The binder covers a patch of β-strands and neighbouring loops on a bacterial thioesterase, where charged and polar side chains lie among glycines and a few hydrophobic residues. All structures are computed rather than measured, and every effect described rests on a prediction model's rating of the interface.

Target sequence: MGPTVVEEGEFAGWMMWPQDPFEHAAGPFYFRKDEQGPVCAFRAEERHMNGLGSLHGGCFMSFADFALFGIATDELHGSEEGGAAVTVAFNAEFLAGAKPGDWIEARGEVLKAGRSILFVRGIITANGTPCLNFSGTLKRVRR

The binder is a nanobody, starting from this sequence: QVQLVESGGGLVQPGRSLRLSCAASGYTSIIALMAWYRQAPGKQRELVASIFIGMKPKYADSVKGRFTISRDNGKNTVYLQMNSLKPEDTAVYYCNVGSGQYWGQGTQVTVSS

A model of the two together, with the target as the first chain:
């Protein structure tokens, strides 16, 4: 089942993947394209915080993993039917924290898209300020 | 409060160059996404170029090879070098940061014989 368009609320018009229970628990996280390309986002809430009141490092990493696929959406969903991918490498550097109410956004680029392997990088921002530098390697798999 | 001040616009003949600057103030950290948009009379505002920190710049097809976006992170300043200007480049050019959150007031670029 592919992504669905959100119908109500702040993210009306954005897309999400309804078949990913972990992503829904950690996020939910949203994706769309704008004039500057693929963009992933969510609004930070209290439930995303660690014990010190800042966005949990695991939430950052879960969102970055989601964003690898969002950033690479065109390369993953070209003309190839039934294609899927998994993350086989992930790296991140934590640059700054985020707080409840912050607009959390990820953008990036595909460095290389081969037959089986994609190399992707990005940065997560909170209200425009860099918070996480990340990269990942995606491997296409058969469904 | 964030303020954006554009400069460098003007009237030039076709084939000439201009360099636009936009200084952002009111930020205490590096701005991740900085962009230039333009709006010609009777047309919708369109993206010209954007630069996301650490990433390769993006350009509208109509300006690729002629325009270069760059940034000075220490000054939170973004530049647009516009070479080989054409009459169709005539527009008000706007600086944008924060994924559309902050806009400058614009600077006019007119390319005419």
């Amino acid at each position: 089942m592919g992504p669905t368009v959100v119908e109500e609320g702040e993210f009306a018009g954005w897309m999400m993947w309804p078949q990913d229970p972990f992503e829904h628990a950690a996020g939910p996280f949203y994706f769309r394209k704008d004039e500057q390309g693929p963009v992933c986002a969510f609004r930070a809430e209290e439930r995303h915080m660690n014990g010190l009141g800042s966005l949990h490092g695991g939430c950052f990493m879960s969102f970055a993993d989601f964003a690898l696929f969002g950033i690479a959406t065109d390369e993953l969903h070209g003309s190839e039917e039934g294609g899927a991918a998994v993350t086989v490498a992930f790296n991140a550097e934590f640059l700054a924290g985020a707080k409840p109410g912050d607009w959390i956004e990820a953008r990036g680029e595909v460095l290389k898209a081969g037959r089986s392997i994609l190399f992707v990088r990005g940065i997560i921002t909170a209200n425009g300020t860099p918070c996480l530098n990340f990269s990942g390697t995606l491997k296409r798999v058969r469904r | 409060q964030v303020q954006l001040v554009e400069s460098g616009g003007g009237l030039v003949q076709p084939g000439r160059s201009l360099r636009l600057s936009c200084a952002a103030s009111g930020y205490t950290s590096i701005i991740a996404l900085m962009a230039w948009y333009r709006q010609a009379p009777g047309k919708q505002r369109e993206l010209v170029a954007s630069i996301f920190i650490g990433m390769k710049p993006k350009y509208a097809d109509s300006v690729k090879g002629r325009f270069t976006i760059s940034r000075d992170n220490g000054k939170n300043t973004v530049y647009l070098q516009m070479n080989s200007l054409k009459p169709e480049d005539t527009a008000v050019y706007y600086c944008n940061v924060g994924s559309g959150q902050y806009w400058g007031q614009g600077t006019q670029v007119t390319v005419s014989s």

Residues are numbered sequentially along each chain, not by an antibody scheme. Each design makes one swap in the parent sequence, the best binder up to that point.

## Design 1: S99W

With S99W in CDR3, the modelled interface deteriorates. The serine hydrogen-bonds to target E105, whereas the tryptophan variant cannot be placed reliably. Losing the hydroxyl and adding a bulky ring may both contribute.

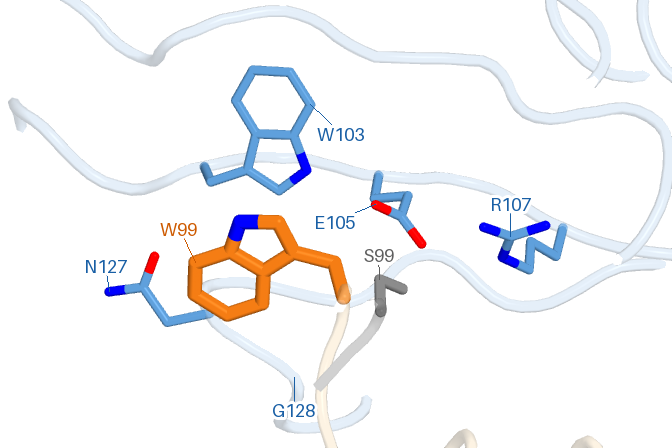
S99W near target W103, E105 and R107, with the old side chain gray, the new one orange and target residues blue. These views use one predicted model apiece and draw its polar contacts as dashes; the text goes by what most predictions agree on, which may be fewer bonds.

## Design 2: A32L

A32L in CDR1 makes the modelled interface deteriorate sharply. The alanine shares a backbone hydrogen bond with target G128 and rests against P130. Leucine yields no dependable pose, perhaps because it cannot fit where the backbones come so close.

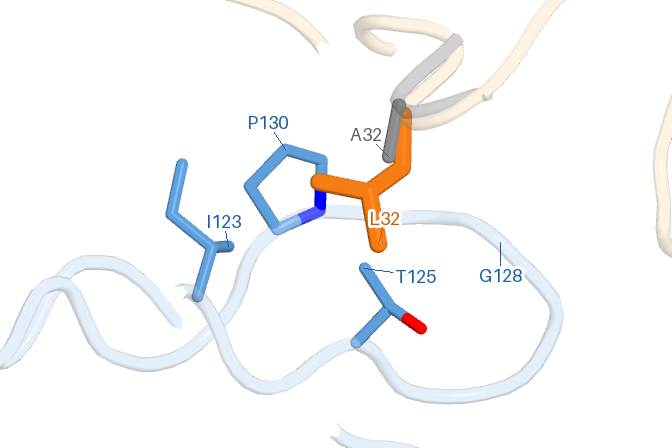
A32L, laid onto the parent's pose, near target I123, T125, G128 and P130.

## Design 3: A32V

The modelled interface deteriorates with A32V, though less than with leucine. The binder's placement is again uncertain, suggesting that the space beside target G128 and P130 is too tight even for valine.

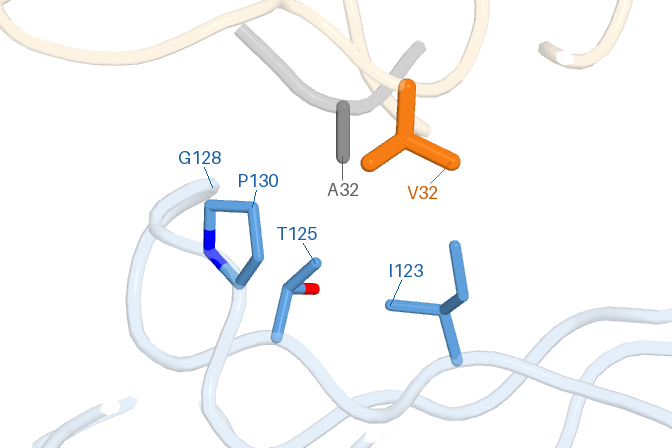
A32V beside target I123, T125, G128 and P130.

## Design 4: L33I

Under L33I in CDR1, the modelled interface deteriorates badly. Leucine lies against target Q36 and R107, while its isomer gives no trustworthy pose. The two are similarly hydrophobic, so shape is the likely issue.

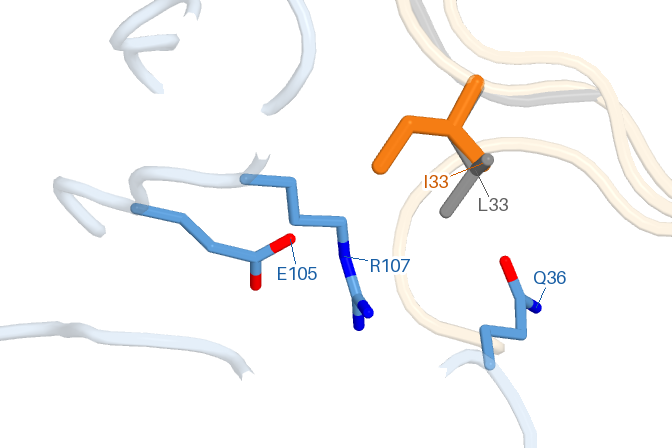
L33I, laid onto the parent's pose, near target Q36, E105 and R107.

## Design 5: K58E

K58E reverses a charge in CDR2, and the modelled interface deteriorates greatly. Lysine donates a hydrogen bond to the backbone of target Q36. The glutamate variant has no reliable placement; its carboxylate cannot donate that bond and may be repelled by the target's acidic D34 and E35.

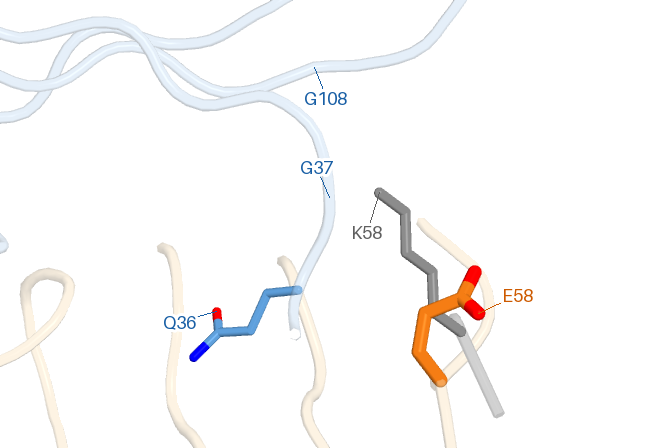
K58E beside target Q36, G37 and G108.

## Design 6: S29I

After S29I in CDR1, the modelled interface deteriorates. Serine hydrogen-bonds to target T129, and isoleucine leaves the pose unresolved. A larger, nonpolar side chain may be poorly suited to this polar spot.

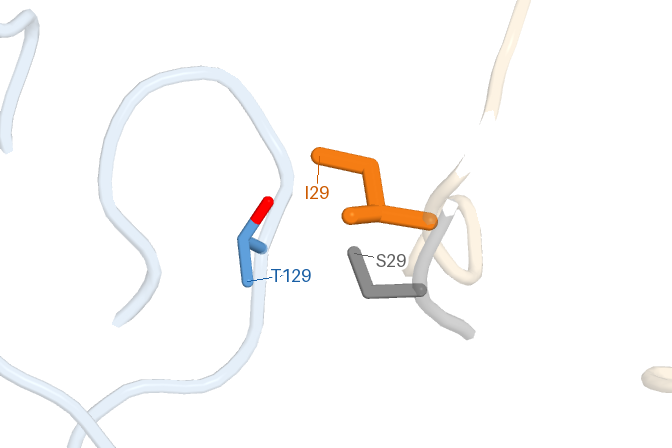
S29I next to target T129.

## Design 7: G98A

With G98A in CDR3, the modelled interface improves. Glycine has no consistent partner, but alanine's methyl group meets target N127 and may also steady the loop.

New hydrogen bonds link binder Y27 to the backbone of target N127, the backbone of binder L47 to target E35, and binder Q101 to target R43. Meanwhile, binder S29, A32 and M55 lose their contacts with target T129, P130 and R121, respectively. G98A joins the parent sequence.

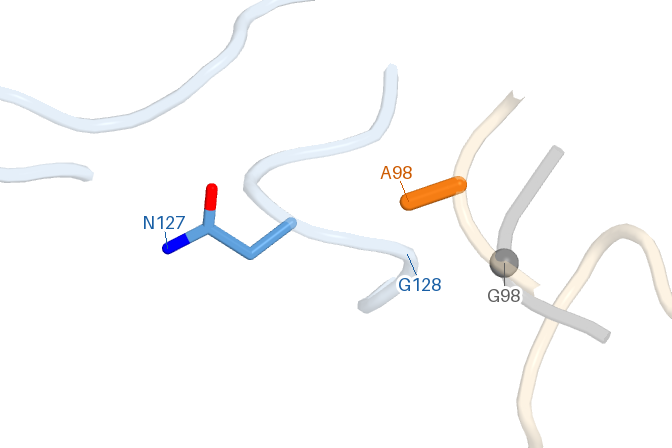
G98A beside target N127 and G128.

## Design 8: S99T

S99T causes the modelled interface to deteriorate steeply. In this parent, serine hydrogen-bonds to target E105 and R107. Threonine keeps a hydroxyl yet produces no credible pose, a result the contacts do not explain.

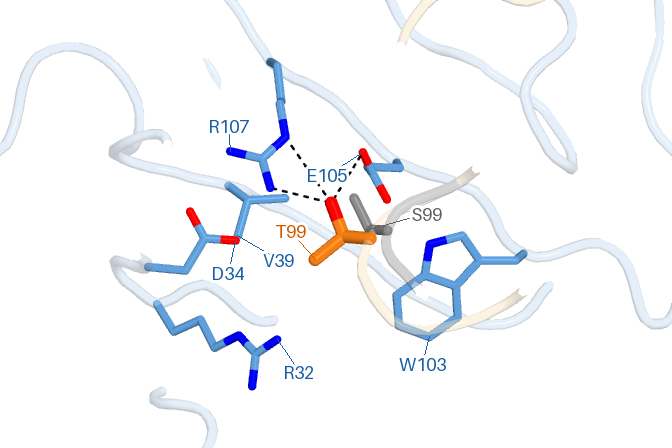
S99T near target W103, E105 and R107.

## Design 9: S50D

The modelled interface deteriorates heavily with S50D in CDR2. Serine sits against target Q36, and the aspartate variant cannot be positioned with confidence. Burying a negative charge near the target's acidic loop is probably costly.

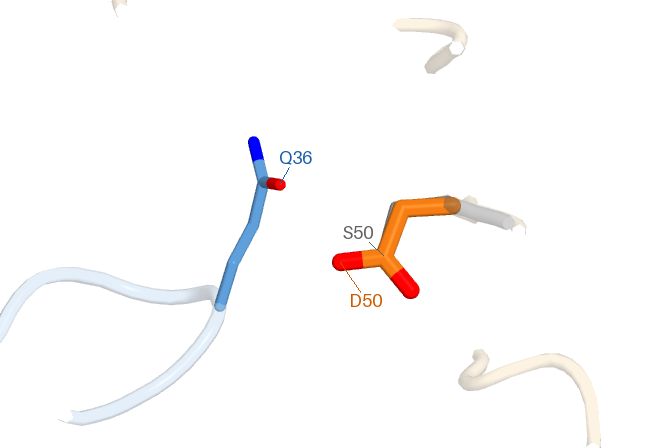
S50D, laid onto the parent's pose, beside target Q36.

## Design 10: M55F

When M55F is made in CDR2, the modelled interface improves. Methionine touches target G108 and E109; phenylalanine keeps these and also reaches R121 and I123. A flat ring plausibly suits the exposed glycine backbone and the nonpolar parts of the surrounding side chains. Binder A32 regains target P130, while binder L33 loses target Q36. The parent sequence now carries G98A and M55F.

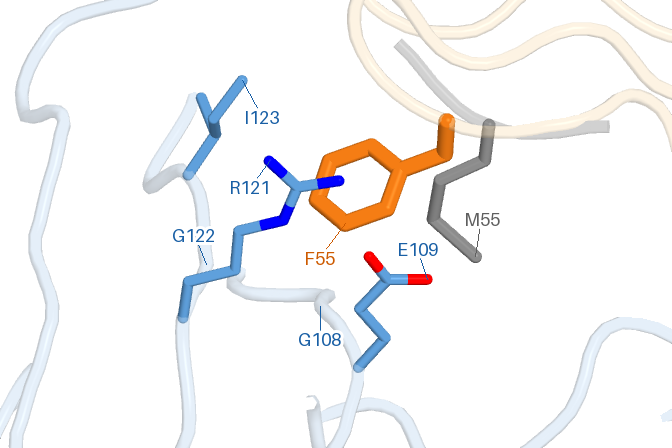
M55F among target G108, E109, R121, G122 and I123.

## Design 11: I31N

On swapping I31N in CDR1, the modelled interface deteriorates. Isoleucine presses against target G128, whereas asparagine only grazes N127 and G128, and binder I30 loses target P130. Binder L33 recovers target Q36, and the backbones of binder A98 and S99 gain hydrogen bonds to target W103 and E105, respectively. Nonpolar cover over the target loop seems to be worth more than these gains.

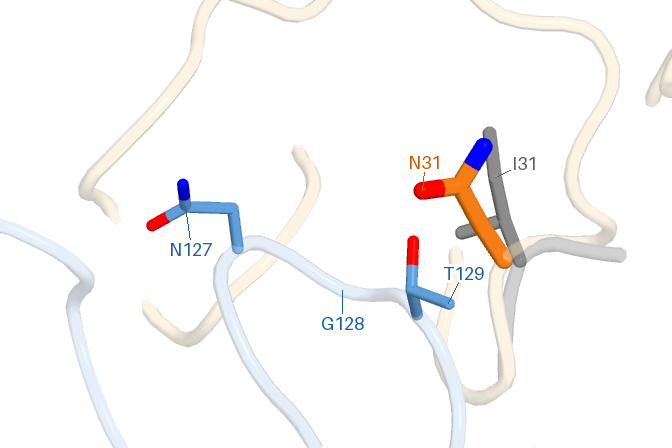
I31N beside target N127, G128 and T129.

## Design 12: A98V

A98V makes the modelled interface deteriorate. Alanine sits against target N127, but the valine variant adopts a different pose, in which the new side chain merely brushes target M1, G2, G82 and R143. The original site may lack room for the branch.

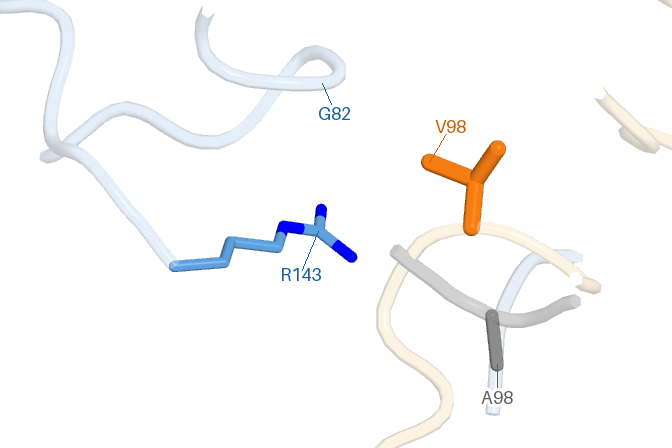
A98V near target G82 and R143, with the old binder laid onto the new pose.

## Design 13: A98L

With A98L, the modelled interface deteriorates severely. Leucine keeps target N127 and adds G128, but the binder shifts. The hydrogen bonds from binder L47 to target E35 and binder Q101 to target R43 disappear, as does binder Y102's packing against target N127. The added bulk apparently pushes the binder out of position.

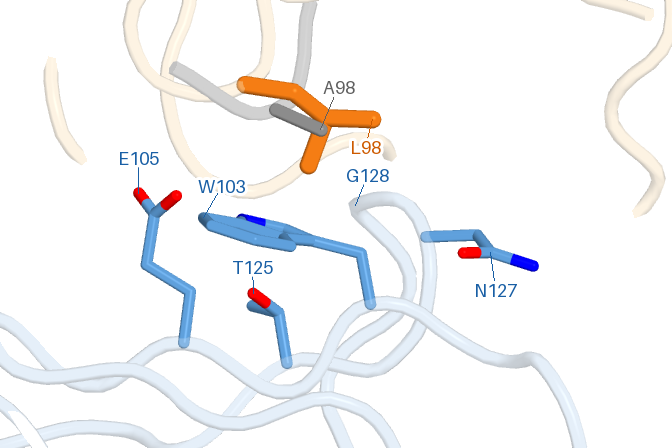
A98L near target W103, E105, T125, N127 and G128.

## Design 14: L33Y

The modelled interface deteriorates drastically under L33Y. Leucine now contacts target R107, and tyrosine gives no dependable arrangement. Together with the isoleucine result, this suggests a space that fits leucine's particular shape.

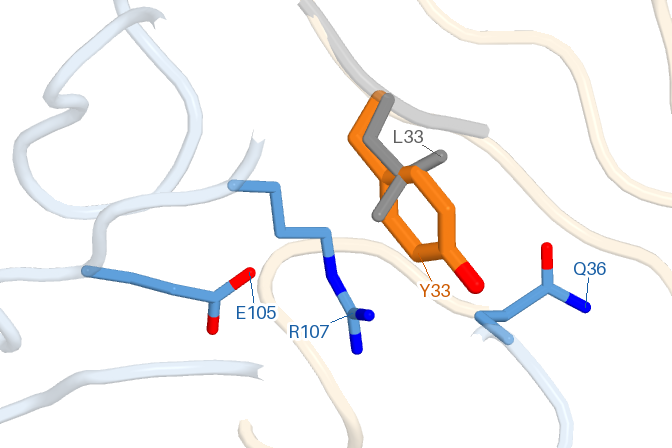
L33Y near target Q36, E105 and R107.

## Design 15: S50A

S50A removes a hydroxyl, and the modelled interface improves. In this parent, serine only skims target Q36, while alanine settles against it. Given the aspartate result, a small nonpolar group appears to suit this spot best. S50A is kept in the parent sequence.

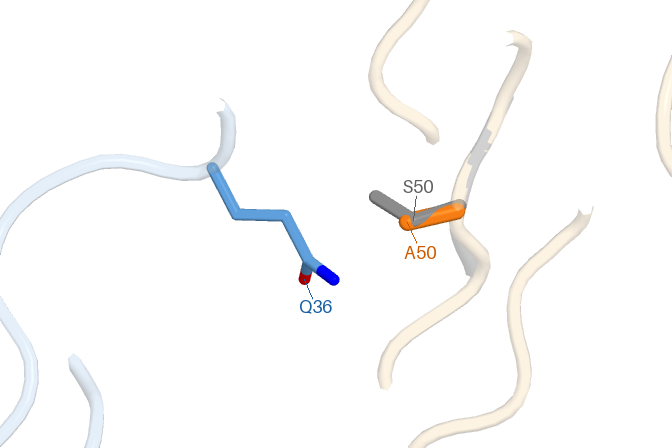
S50A beside target Q36.

## Design 16: S99T

S99T returns, now in a parent that also carries M55F and S50A, and the modelled interface improves. Threonine preserves serine's hydrogen bonds to target E105 and R107 and adds one from its backbone to E105. Its methyl group may help hold the loop in place. The contacts do not reveal why design 8 fared so differently, but the swap's effect appears to depend on the rest of the sequence. This time it is retained.

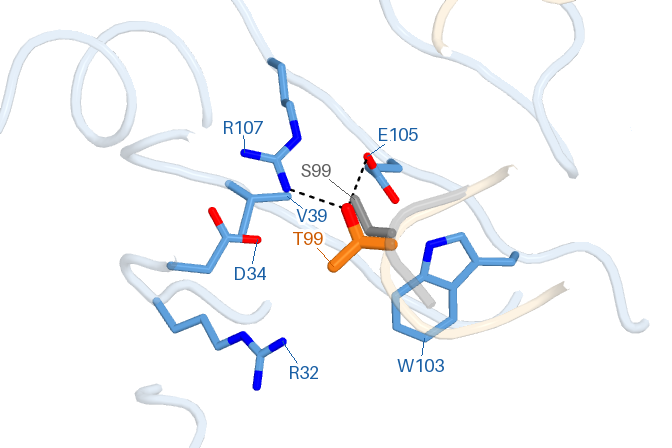
S99T near target W103, E105 and R107.

## What the target asks of a binder

The best design overall combines G98A, M55F, S50A and S99T. Its modelled interface is confidently predicted and much improved over the start.

Final sequence: QVQLVESGGGLVQPGRSLRLSCAASGYTSIIALMAWYRQAPGKQRELVAAIFIGFKPKYADSVKGRFTISRDNGKNTVYLQMNSLKPEDTAVYYCNVATGQYWGQGTQVTVSS

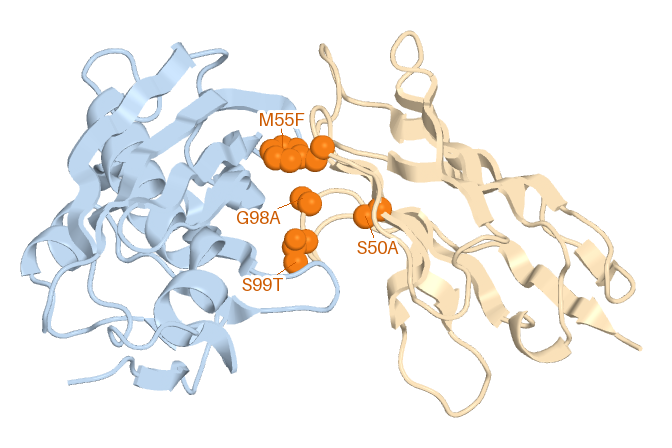
The final complex, with the target pale blue, the binder pale orange and side chains that differ from the start as orange spheres.

Along the target's N127–P130 stretch, the predictions favor a close fit: alanine at binder positions 32 and 98, and nonpolar isoleucine at 31. Binder Y27 and Y102 add hydrogen bonds to target N127.

Over the strands, they favor an aromatic ring at binder position 55, with binder F52 covering target R107 and I123 and the backbone of binder G54 bonding to target R121. Binder position 99 calls for a small hydroxyl-bearing side chain facing target E105 and R107, with threonine ahead of serine only in the later background. Binder Q101 engages target R43 and W103.

At target E35 and Q36, the preferred partners are alanine at binder position 50 and lysine at 58, supported by the framework's Y37 and L47. The predictions argue against acidic side chains at binder positions 50 and 58, anything larger than alanine at 32 or 98, asparagine at 31, tryptophan at 99, and isoleucine or tyrosine in place of L33. Isoleucine at 29 also fares poorly in the starting sequence.